Target, a YkgJ family cysteine cluster protein from Bacteroidota: MKINSKQKDNYNKLREEIDSISAKLENEHKKHLSCKSGCDLCCMDYSIFPIEFFSILGELKKENFQPDTLEKNKSKNECIFLKDHRCSIYPFRPIICRTHGLPLLYANNEGEWELSACELNFTKFNFEEFTVDNTFPQDKFNSKLYLLNKEFITQLNNNSFSEFDLIPIKDLIKQL

Starting design, a 64-residue minibinder: QVNIRDLNPEGLEVFKPIRKLLFQDQIIDSGGYIRVPITLDDESESYKQLFKEYKEILEESAKN

Co-folded model of the target and the binder:
């Protein structure tokens, strides 16, 4: 299965928008973020939408990524691409990996605003100081990603995926 | 604060599983995260924009 250039461009624009917001928030909150370069605590075995999976697969193939360079004997929950405490596919990270450590703002199942943050972060921060402007708008980007994926699946027109299917990131090495 | 579940219940029911799959199960429930209810200034321009965007999300989700 292959992502077309229009779909790839739309996905790239979404990643760029997220990176811009994440960079702003990382800079604003730098005193309260324990996650730095080399921090791998959130580097786990995630699953991603097909649009992300095939976008990243195409990028790894273009870069001639060699899976035999990956570390062996990883624990069950570790990301397959974690190497020497760093992501070996950093420029091509899925969206779930681009907001780690940031204060995430969303509506909970009760219809109330809720904030989630890594317990290592913001340990000396007054949570009443969180606003719309200094948090990551998680619902907005979950929606944008879902809609891009639904369009991708519809254009495949082959019933390979449903709109809620996720693919484990580790499955990328099976297709390289 | 206005209860956002009442804005578009049909859209919200589609959006809930998306958030659960992309976010809640994999990040929040994996451990090491805290969840805190938060009160936002609903008179701010930033909140008004967030609320408008959330309404659009629910409307788009309902078009399934």
């Amino acid at each position: 299965m292959k992502i077309n250039s229009k779909q790839k461009d739309n996905y790239n624009k979404l990643r760029e928008e997220i990176d811009s917001i994440s960079a702003k928030l990382e800079n604003e909150h730098k005193k309260h973020l324990s996650c730095k370069s080399g921090c791998d605590l959130c580097c786990m075995d995630y699953s991603i939408f097909p649009i992300e999976f095939f976008s990243i697969l195409g990028e790894l193939k273009k870069e001639n990524f060699q899976p035999d360079t990956l570390e062996k004997n990883k624990s069950k929950n570790e990301c397959i691409f974690l190497k020497d405490h760093r992501c070996s596919i950093y420029p091509f990270r899925p969206i779930i990996c681009r907001t780690h450590g940031l204060p995430l703002l969303y509506a909970n199942n009760e219809g109330e605003w809720e904030l989630s943050a890594c317990e290592l972060n913001f340990t000396k921060f007054n949570f009443e100081e969180f606003t719309v402007d200094n948090t990551f708008p998680q619902d907005k980007f979950n929606s944008k990603l879902y809609l891009l994926n639904k369009e991708f699946i519809t254009q495949l027109n082959n019933n390979s995926f449903s709109e809620f299917d996720l693919i484990p990131i580790k499955d990328l090495i099976k297709q390289l | 604060q206005v209860n956002i579940r009442d804005l578009n219940p049909e859209g919200l029911e589609v959006f809930k599983p998306i958030r659960k799959l992309l976010f809640q199960d994999q990040i929040i429930d994996s451990g090491g995260y805290i969840r805190v209810p938060i009160t936002l200034d609903d008179e701010s321009e930033s909140y008004k924009q967030l609320f408008k965007e959330y309404k659009e999300i629910l409307e788009e989700s309902a078009k399934n």

The site centres on target strands carrying Y106 and W113 and a helix carrying N142 and Y146. The binder pairs a short strand with the target's L115 and A117, while its two helices and loops cover the surrounding surface. All structures and binding effects here are computed predictions, not laboratory measurements.

Each trial alters the best binder so far, the incumbent, which is replaced only when a variant outranks it.

## Trial 1

Problem: Binder I34 pairs backbones with target A117 and touches E119 and F127. What does I34W do?

Solution: It is predicted to be tolerated. Tryptophan keeps the pairing and reaches further target residues, including L115, F122 and F130, yet the added contacts bring no clear gain, so I34 stays.

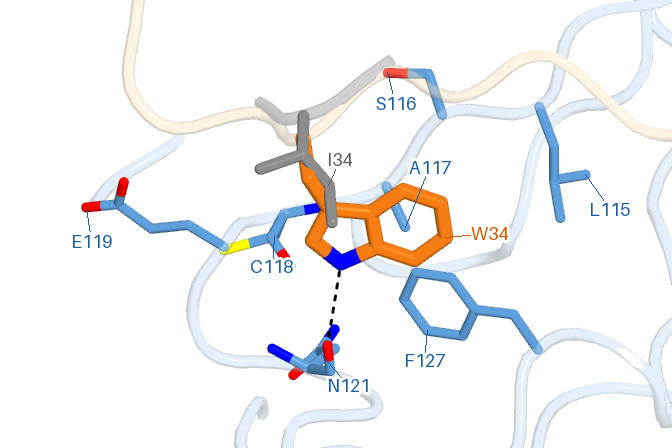
I34W near target A117 and F127, with the old side chain gray, the new one orange and target residues blue. Here and below, any dashes link polar atoms that lie close in one sampled model; only those that persist from model to model count as bonds in the text.

## Trial 2

Problem: In the binder's first helix, I18 touches target Y146, and L22 touches target F49 and N142. How do I18Q and L22V fare?

Solution: The predicted effect is negative. Glutamine meets target N142 and Y146, and valine meets F49 and L145. Added polarity or a shorter side chain may cover this aromatic patch less well.

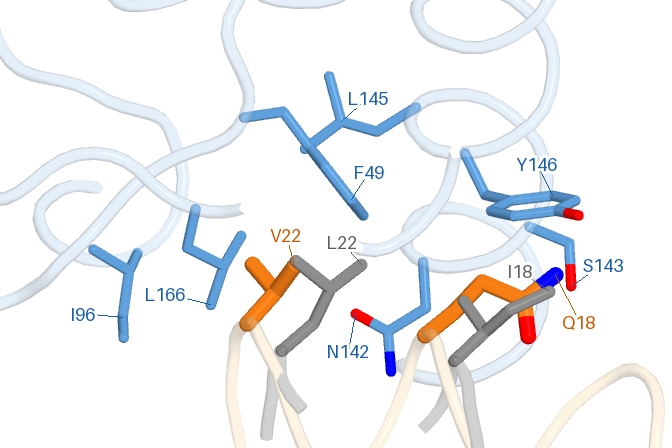
I18Q and L22V near target F49, N142 and Y146.

## Trial 3

Problem: Binder loop residue I27 rests on target I96. What follows from I27F?

Solution: It is expected to reduce affinity. The ring meets target C42 instead, and binder Q26 also loses target I96, suggesting that the bulk displaces the loop.

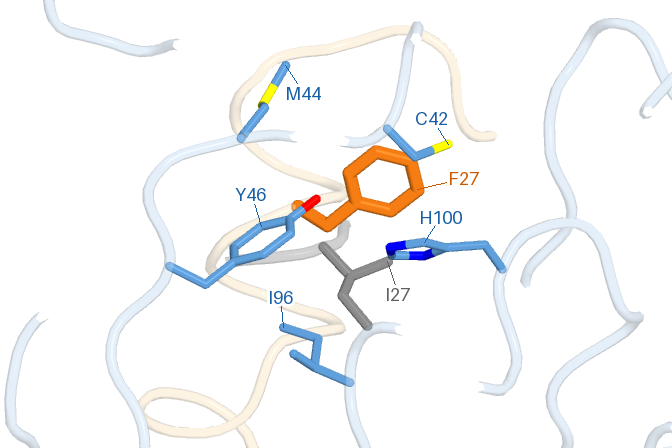
I27F near target C42 and I96.

## Trial 4

Problem: L50, in the binder's second helix, lies against target W113 and V132. How does L50M compare?

Solution: It is predicted to be harmless, and L50 stays. Methionine touches the same pair, probably because it is similarly sized, nonpolar and flexible.

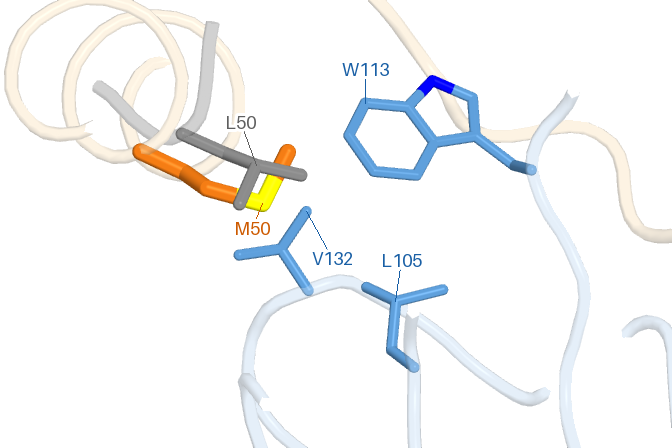
L50M beside target W113 and V132.

## Trial 5

Problem: Binder loop residue R5 touches target E110 and hydrogen-bonds to its backbone. What does R5Y do?

Solution: The predicted effect is neutral, so R5 remains. Tyrosine meets target G111, while binder N3 picks up a bond to the target's E110 backbone, perhaps compensating.

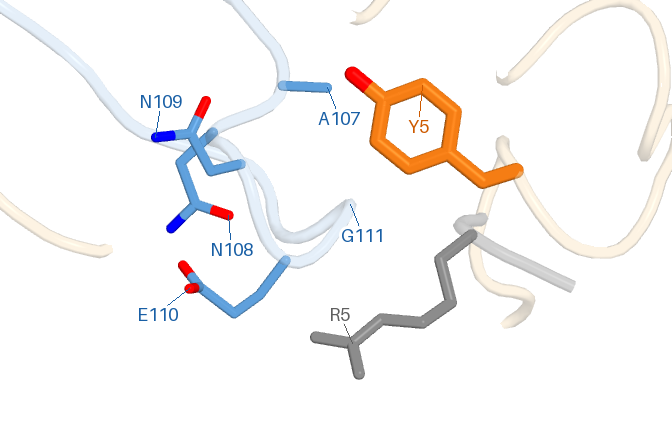
R5Y near target E110 and G111.

## Trial 6

Problem: In the binder's loops, N3 grazes target G111, Q26 contacts target Y46, S47 and I96, and I38 contacts target W113, E114, L115 and F130. What of N3S, Q26R and I38R together?

Solution: They are predicted to be severely damaging. No reliable bound arrangement emerges. Placing charges against nonpolar patches is a plausible cause, but no single substitution can be blamed.

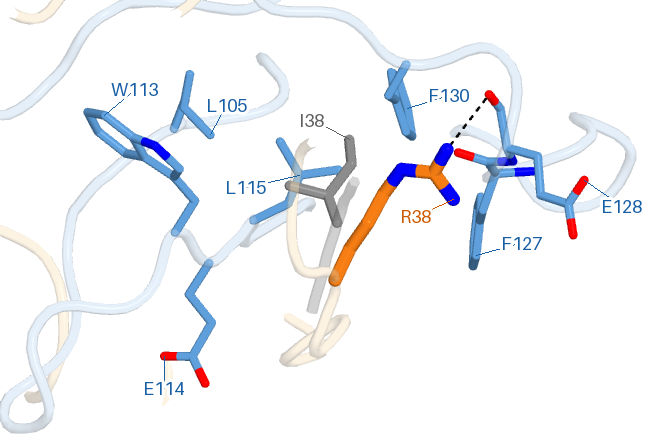
I38R near target W113, L115 and F130.

## Trial 7

Problem: Besides nestling against target L115 and F130, binder I38 pairs backbones with target W113. How does I38F fare alone?

Solution: It is predicted to be harmful. Phenylalanine touches target L105, L115, F130 and T131 but loses the pairing, and binder L40 loses target L105 and T131. The ring seems to crowd out its neighbour.

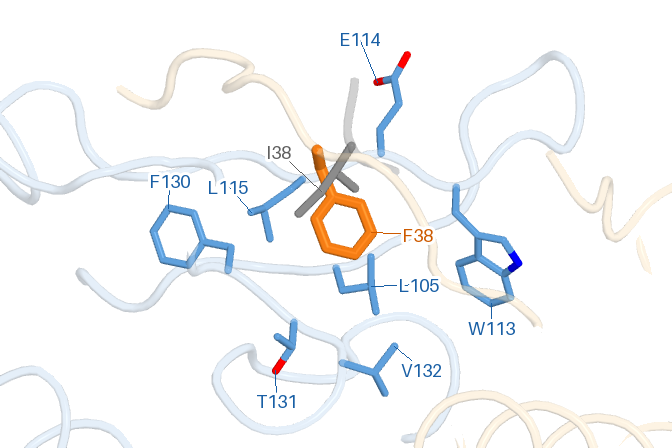
I38F among target L105, L115 and F130.

## Trial 8

Problem: Binder loop residue L40 sits among target L105, W113, T131 and V132. What happens with L40V?

Solution: Affinity is expected to fall. Valine retains only target W113, and is probably too short to fill this hydrophobic space.

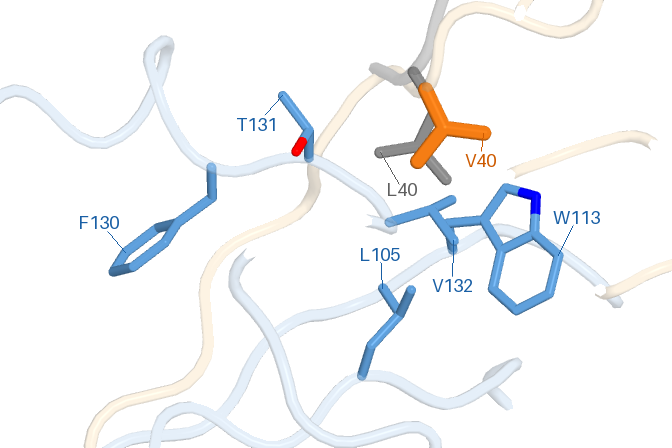
L40V near target L105, W113 and V132.

## Trial 9

Problem: In the binder's first helix, L12 has no consistent partner, while F23 touches target L104, Y106 and Q138. What do L12F and F23L do?

Solution: They are predicted to be highly advantageous, and both enter the incumbent. Phenylalanine reaches target N109 and G111, leucine keeps Y106 and Q138, and binder R19 and I28 now touch target Y106. New coverage, a closer fit around that tyrosine, or both could be responsible.

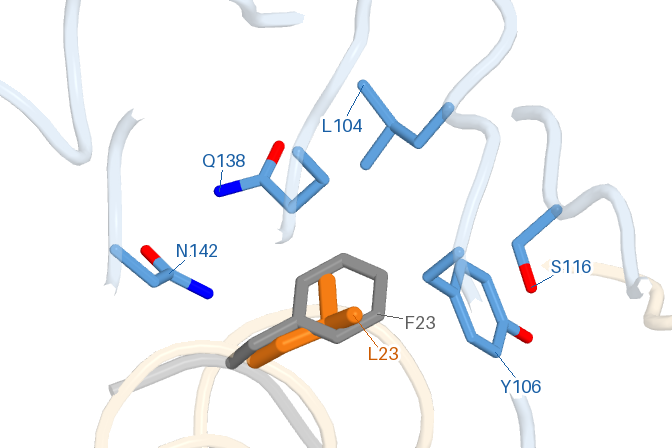
F23L near target L104, Y106 and Q138.

## Trial 10

Problem: Binder strand residue Y33 touches target L104, S116, A117 and C118 and hydrogen-bonds to the G101 backbone. What is the effect of Y33I?

Solution: The predicted effect is negative. Isoleucine touches only target A117, presumably because it offers neither the broad ring nor the hydroxyl.

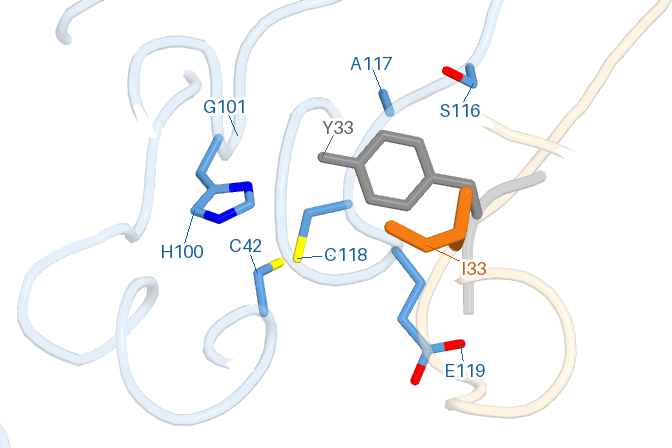
Y33I near target G101, A117 and C118.

## Trial 11

Problem: Binder G32 pairs backbones with target E119, and binder I38 with target W113, while binder L50 touches target W113 and V132. How do G32H, I38T and L50Y fare?

Solution: The set is predicted to be damaging. Histidine adds target L41 and tyrosine adds P137 and K140, but threonine keeps only L115. The losses at binder position 38 may outweigh these gains, though that is not isolated.

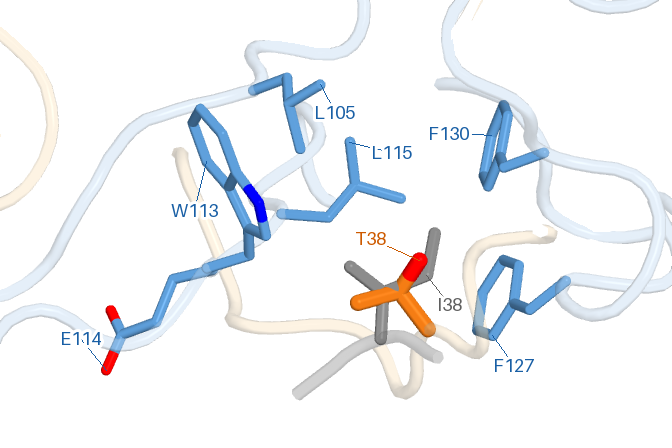
I38T near target W113, L115 and F130.

## Trial 12

Problem: In the binder's helices, F15 touches target D139 and S143, L21 touches target F164 and L166, and Y47 contacts target W113 and V132. What follows from F15Y, L21P and Y47Q?

Solution: They are expected to reduce affinity sharply. Tyrosine hydrogen-bonds to target D139 and proline keeps leucine's partners, but glutamine loses both packing and a hydrogen bond with target W113. That loss may matter, as may helix strain from proline, which lacks a backbone amide hydrogen.

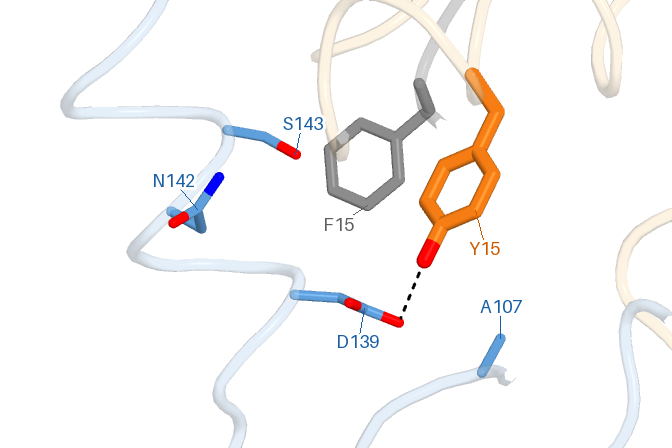
F15Y near target A107 and D139.

## Trial 13

Problem: S61, late in the binder's second helix, makes no lasting target contact. What does S61L do?

Solution: It is predicted to be helpful and is carried forward. Leucine reaches target Y146 and L147, and binder V14 also meets target Y146. A larger nonpolar side chain likely extends the hydrophobic interface.

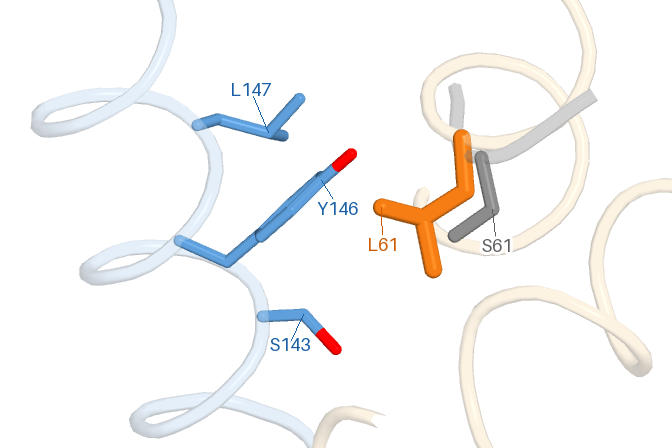
S61L beside target Y146 and L147.

## Trial 14

Problem: In the binder's helices, V14 touches target Y146, and L50 touches target W113 and V132. How do V14G and L50I compare?

Solution: The pair is predicted to be harmful. Isoleucine keeps both partners, whereas glycine holds none. Lost packing and a floppier helix are plausible causes, although isoleucine's branching could contribute.

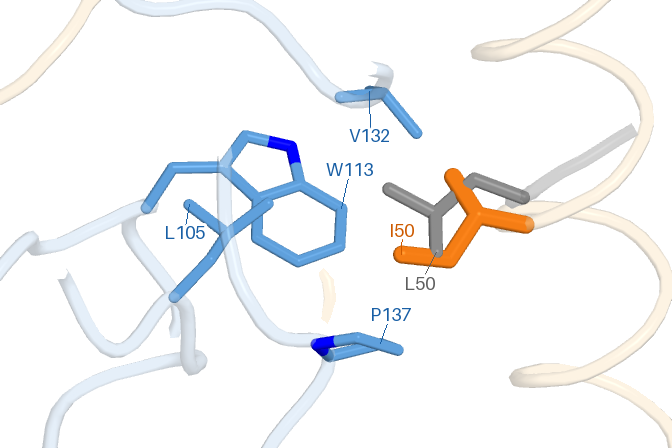
L50I beside target W113 and V132.

## Trial 15

Problem: Binder F15 touches target D139, binder R35 touches target E114, and binder L50 touches target W113 and V132. What of F15D, R35N and L50R?

Solution: The predicted effect is strongly negative. Aspartate loses contact, asparagine hydrogen-bonds to target S116, and arginine trades target W113 for P137. Repulsion from target D139 and charge in a nonpolar site may both contribute.

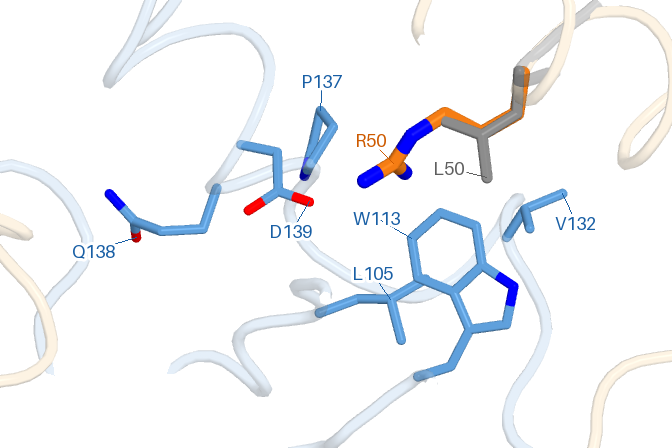
L50R near target W113, V132 and P137.

## Trial 16

Problem: Binder I4 contacts target A107, G111 and W113, binder G32 pairs with target E119, and binder Y33 contacts target G101 and S116 through C118. What do I4E, G32P and Y33V do?

Solution: They are predicted to be very damaging. Glutamate disengages, proline keeps the pairing and adds target L41 and C42, and valine retains only A117. Losing nonpolar packing in two separate places is a likely reason.

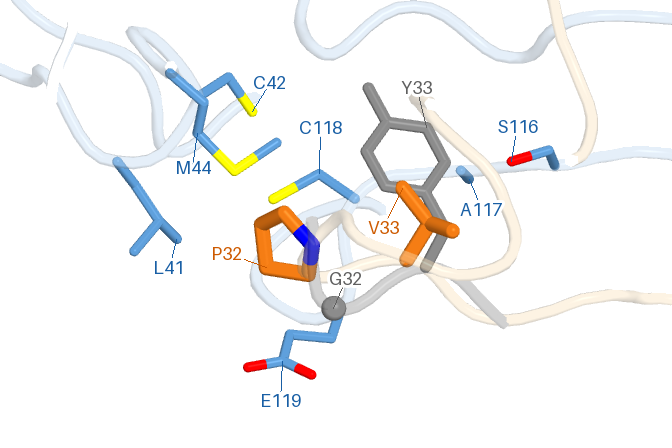
G32P and Y33V near target C42, A117 and E119.

## Trial 17

Problem: In the binder's helices, R19 touches target Y106, N108 and N109 and hydrogen-bonds to A107 and N109. Binder F51 has no regular partner, and binder E60 touches target L147. How do R19Y, F51V and E60R fare?

Solution: They are expected to enhance affinity, and all three join the incumbent. Tyrosine keeps the packing without the hydrogen bonds, valine stays off the target, and arginine still touches target L147. These contacts do not clearly explain the gain.

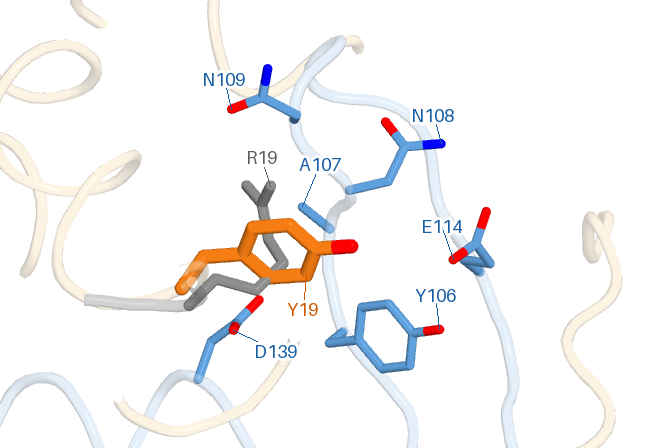
R19Y near target Y106, N108 and N109.

## Trial 18

Problem: Binder helix residue L23 touches target Y106 and Q138, and binder loop residue I28 shares that tyrosine. What follows from L23P and I28V?

Solution: The substitutions are predicted to be harmful. Proline shifts to target Y46 and I96, and valine loses contact, so both leave target Y106. Helix distortion, shorter reach or both may be responsible.

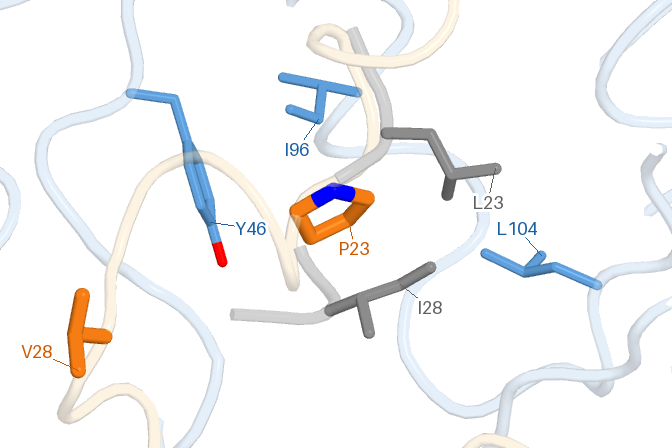
L23P and I28V near target Y46, I96 and L104, with the old binder laid onto the new pose.

## Trial 19

Problem: E53, in the binder's second helix, only brushes target K140 in the incumbent. What does E53L do?

Solution: It is expected to reduce affinity greatly. No dependable binding geometry emerges, so contacts cannot explain why. Glutamate might supply charge attraction to target K140 or support the binder's own helix.

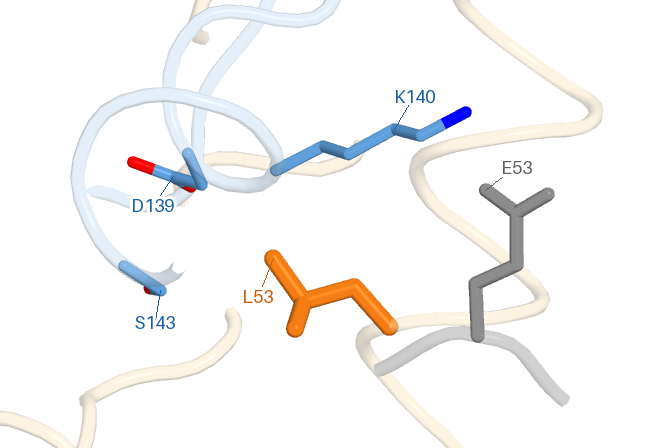
E53L near target D139, K140 and S143, with the variant laid onto the earlier design's pose.

## What the predictions favor

The best design overall: QVNIRDLNPEGFEVFKPIYKLLLQDQIIDSGGYIRVPITLDDESESYKQLVKEYKEILERLAKN

It carries L12F, R19Y, F23L, F51V, E60R and S61L, and is predicted to bind far better than the start.

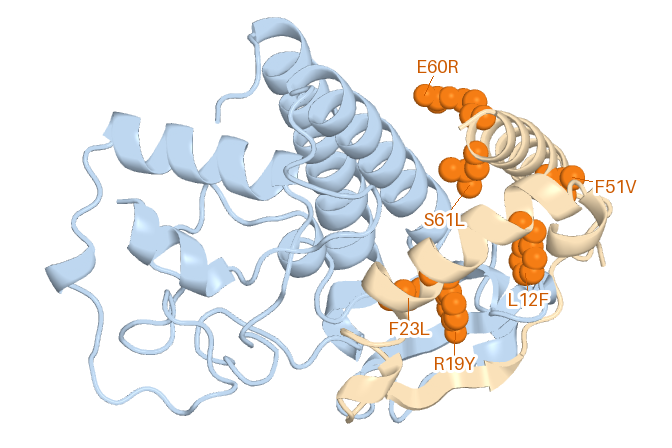
The final complex, with the target pale blue, the binder pale orange and side chains that differ from the start as orange spheres.

The predictions favor a binder whose G32, I34, V36 and I38 pair backbones with the target from E119 to W113, supported by well-fitted nonpolar side chains. On the binder, that means isoleucine at 27 and 38, tyrosine at 33, leucine at 40, and leucine or methionine at 50, with I4 and Y47 also covering target W113. They favor binder L61 against target Y146 and L147, binder F12 and L23 as a pair, and binder Y19, V51 and R60 as a set.

They disfavor phenylalanine at binder positions 27 and 38, shrinking 33 or 40, and replacing E53 with leucine despite its faint contact. Helix prolines and charges at nonpolar contact positions also look best avoided, though that evidence comes only from combined substitutions.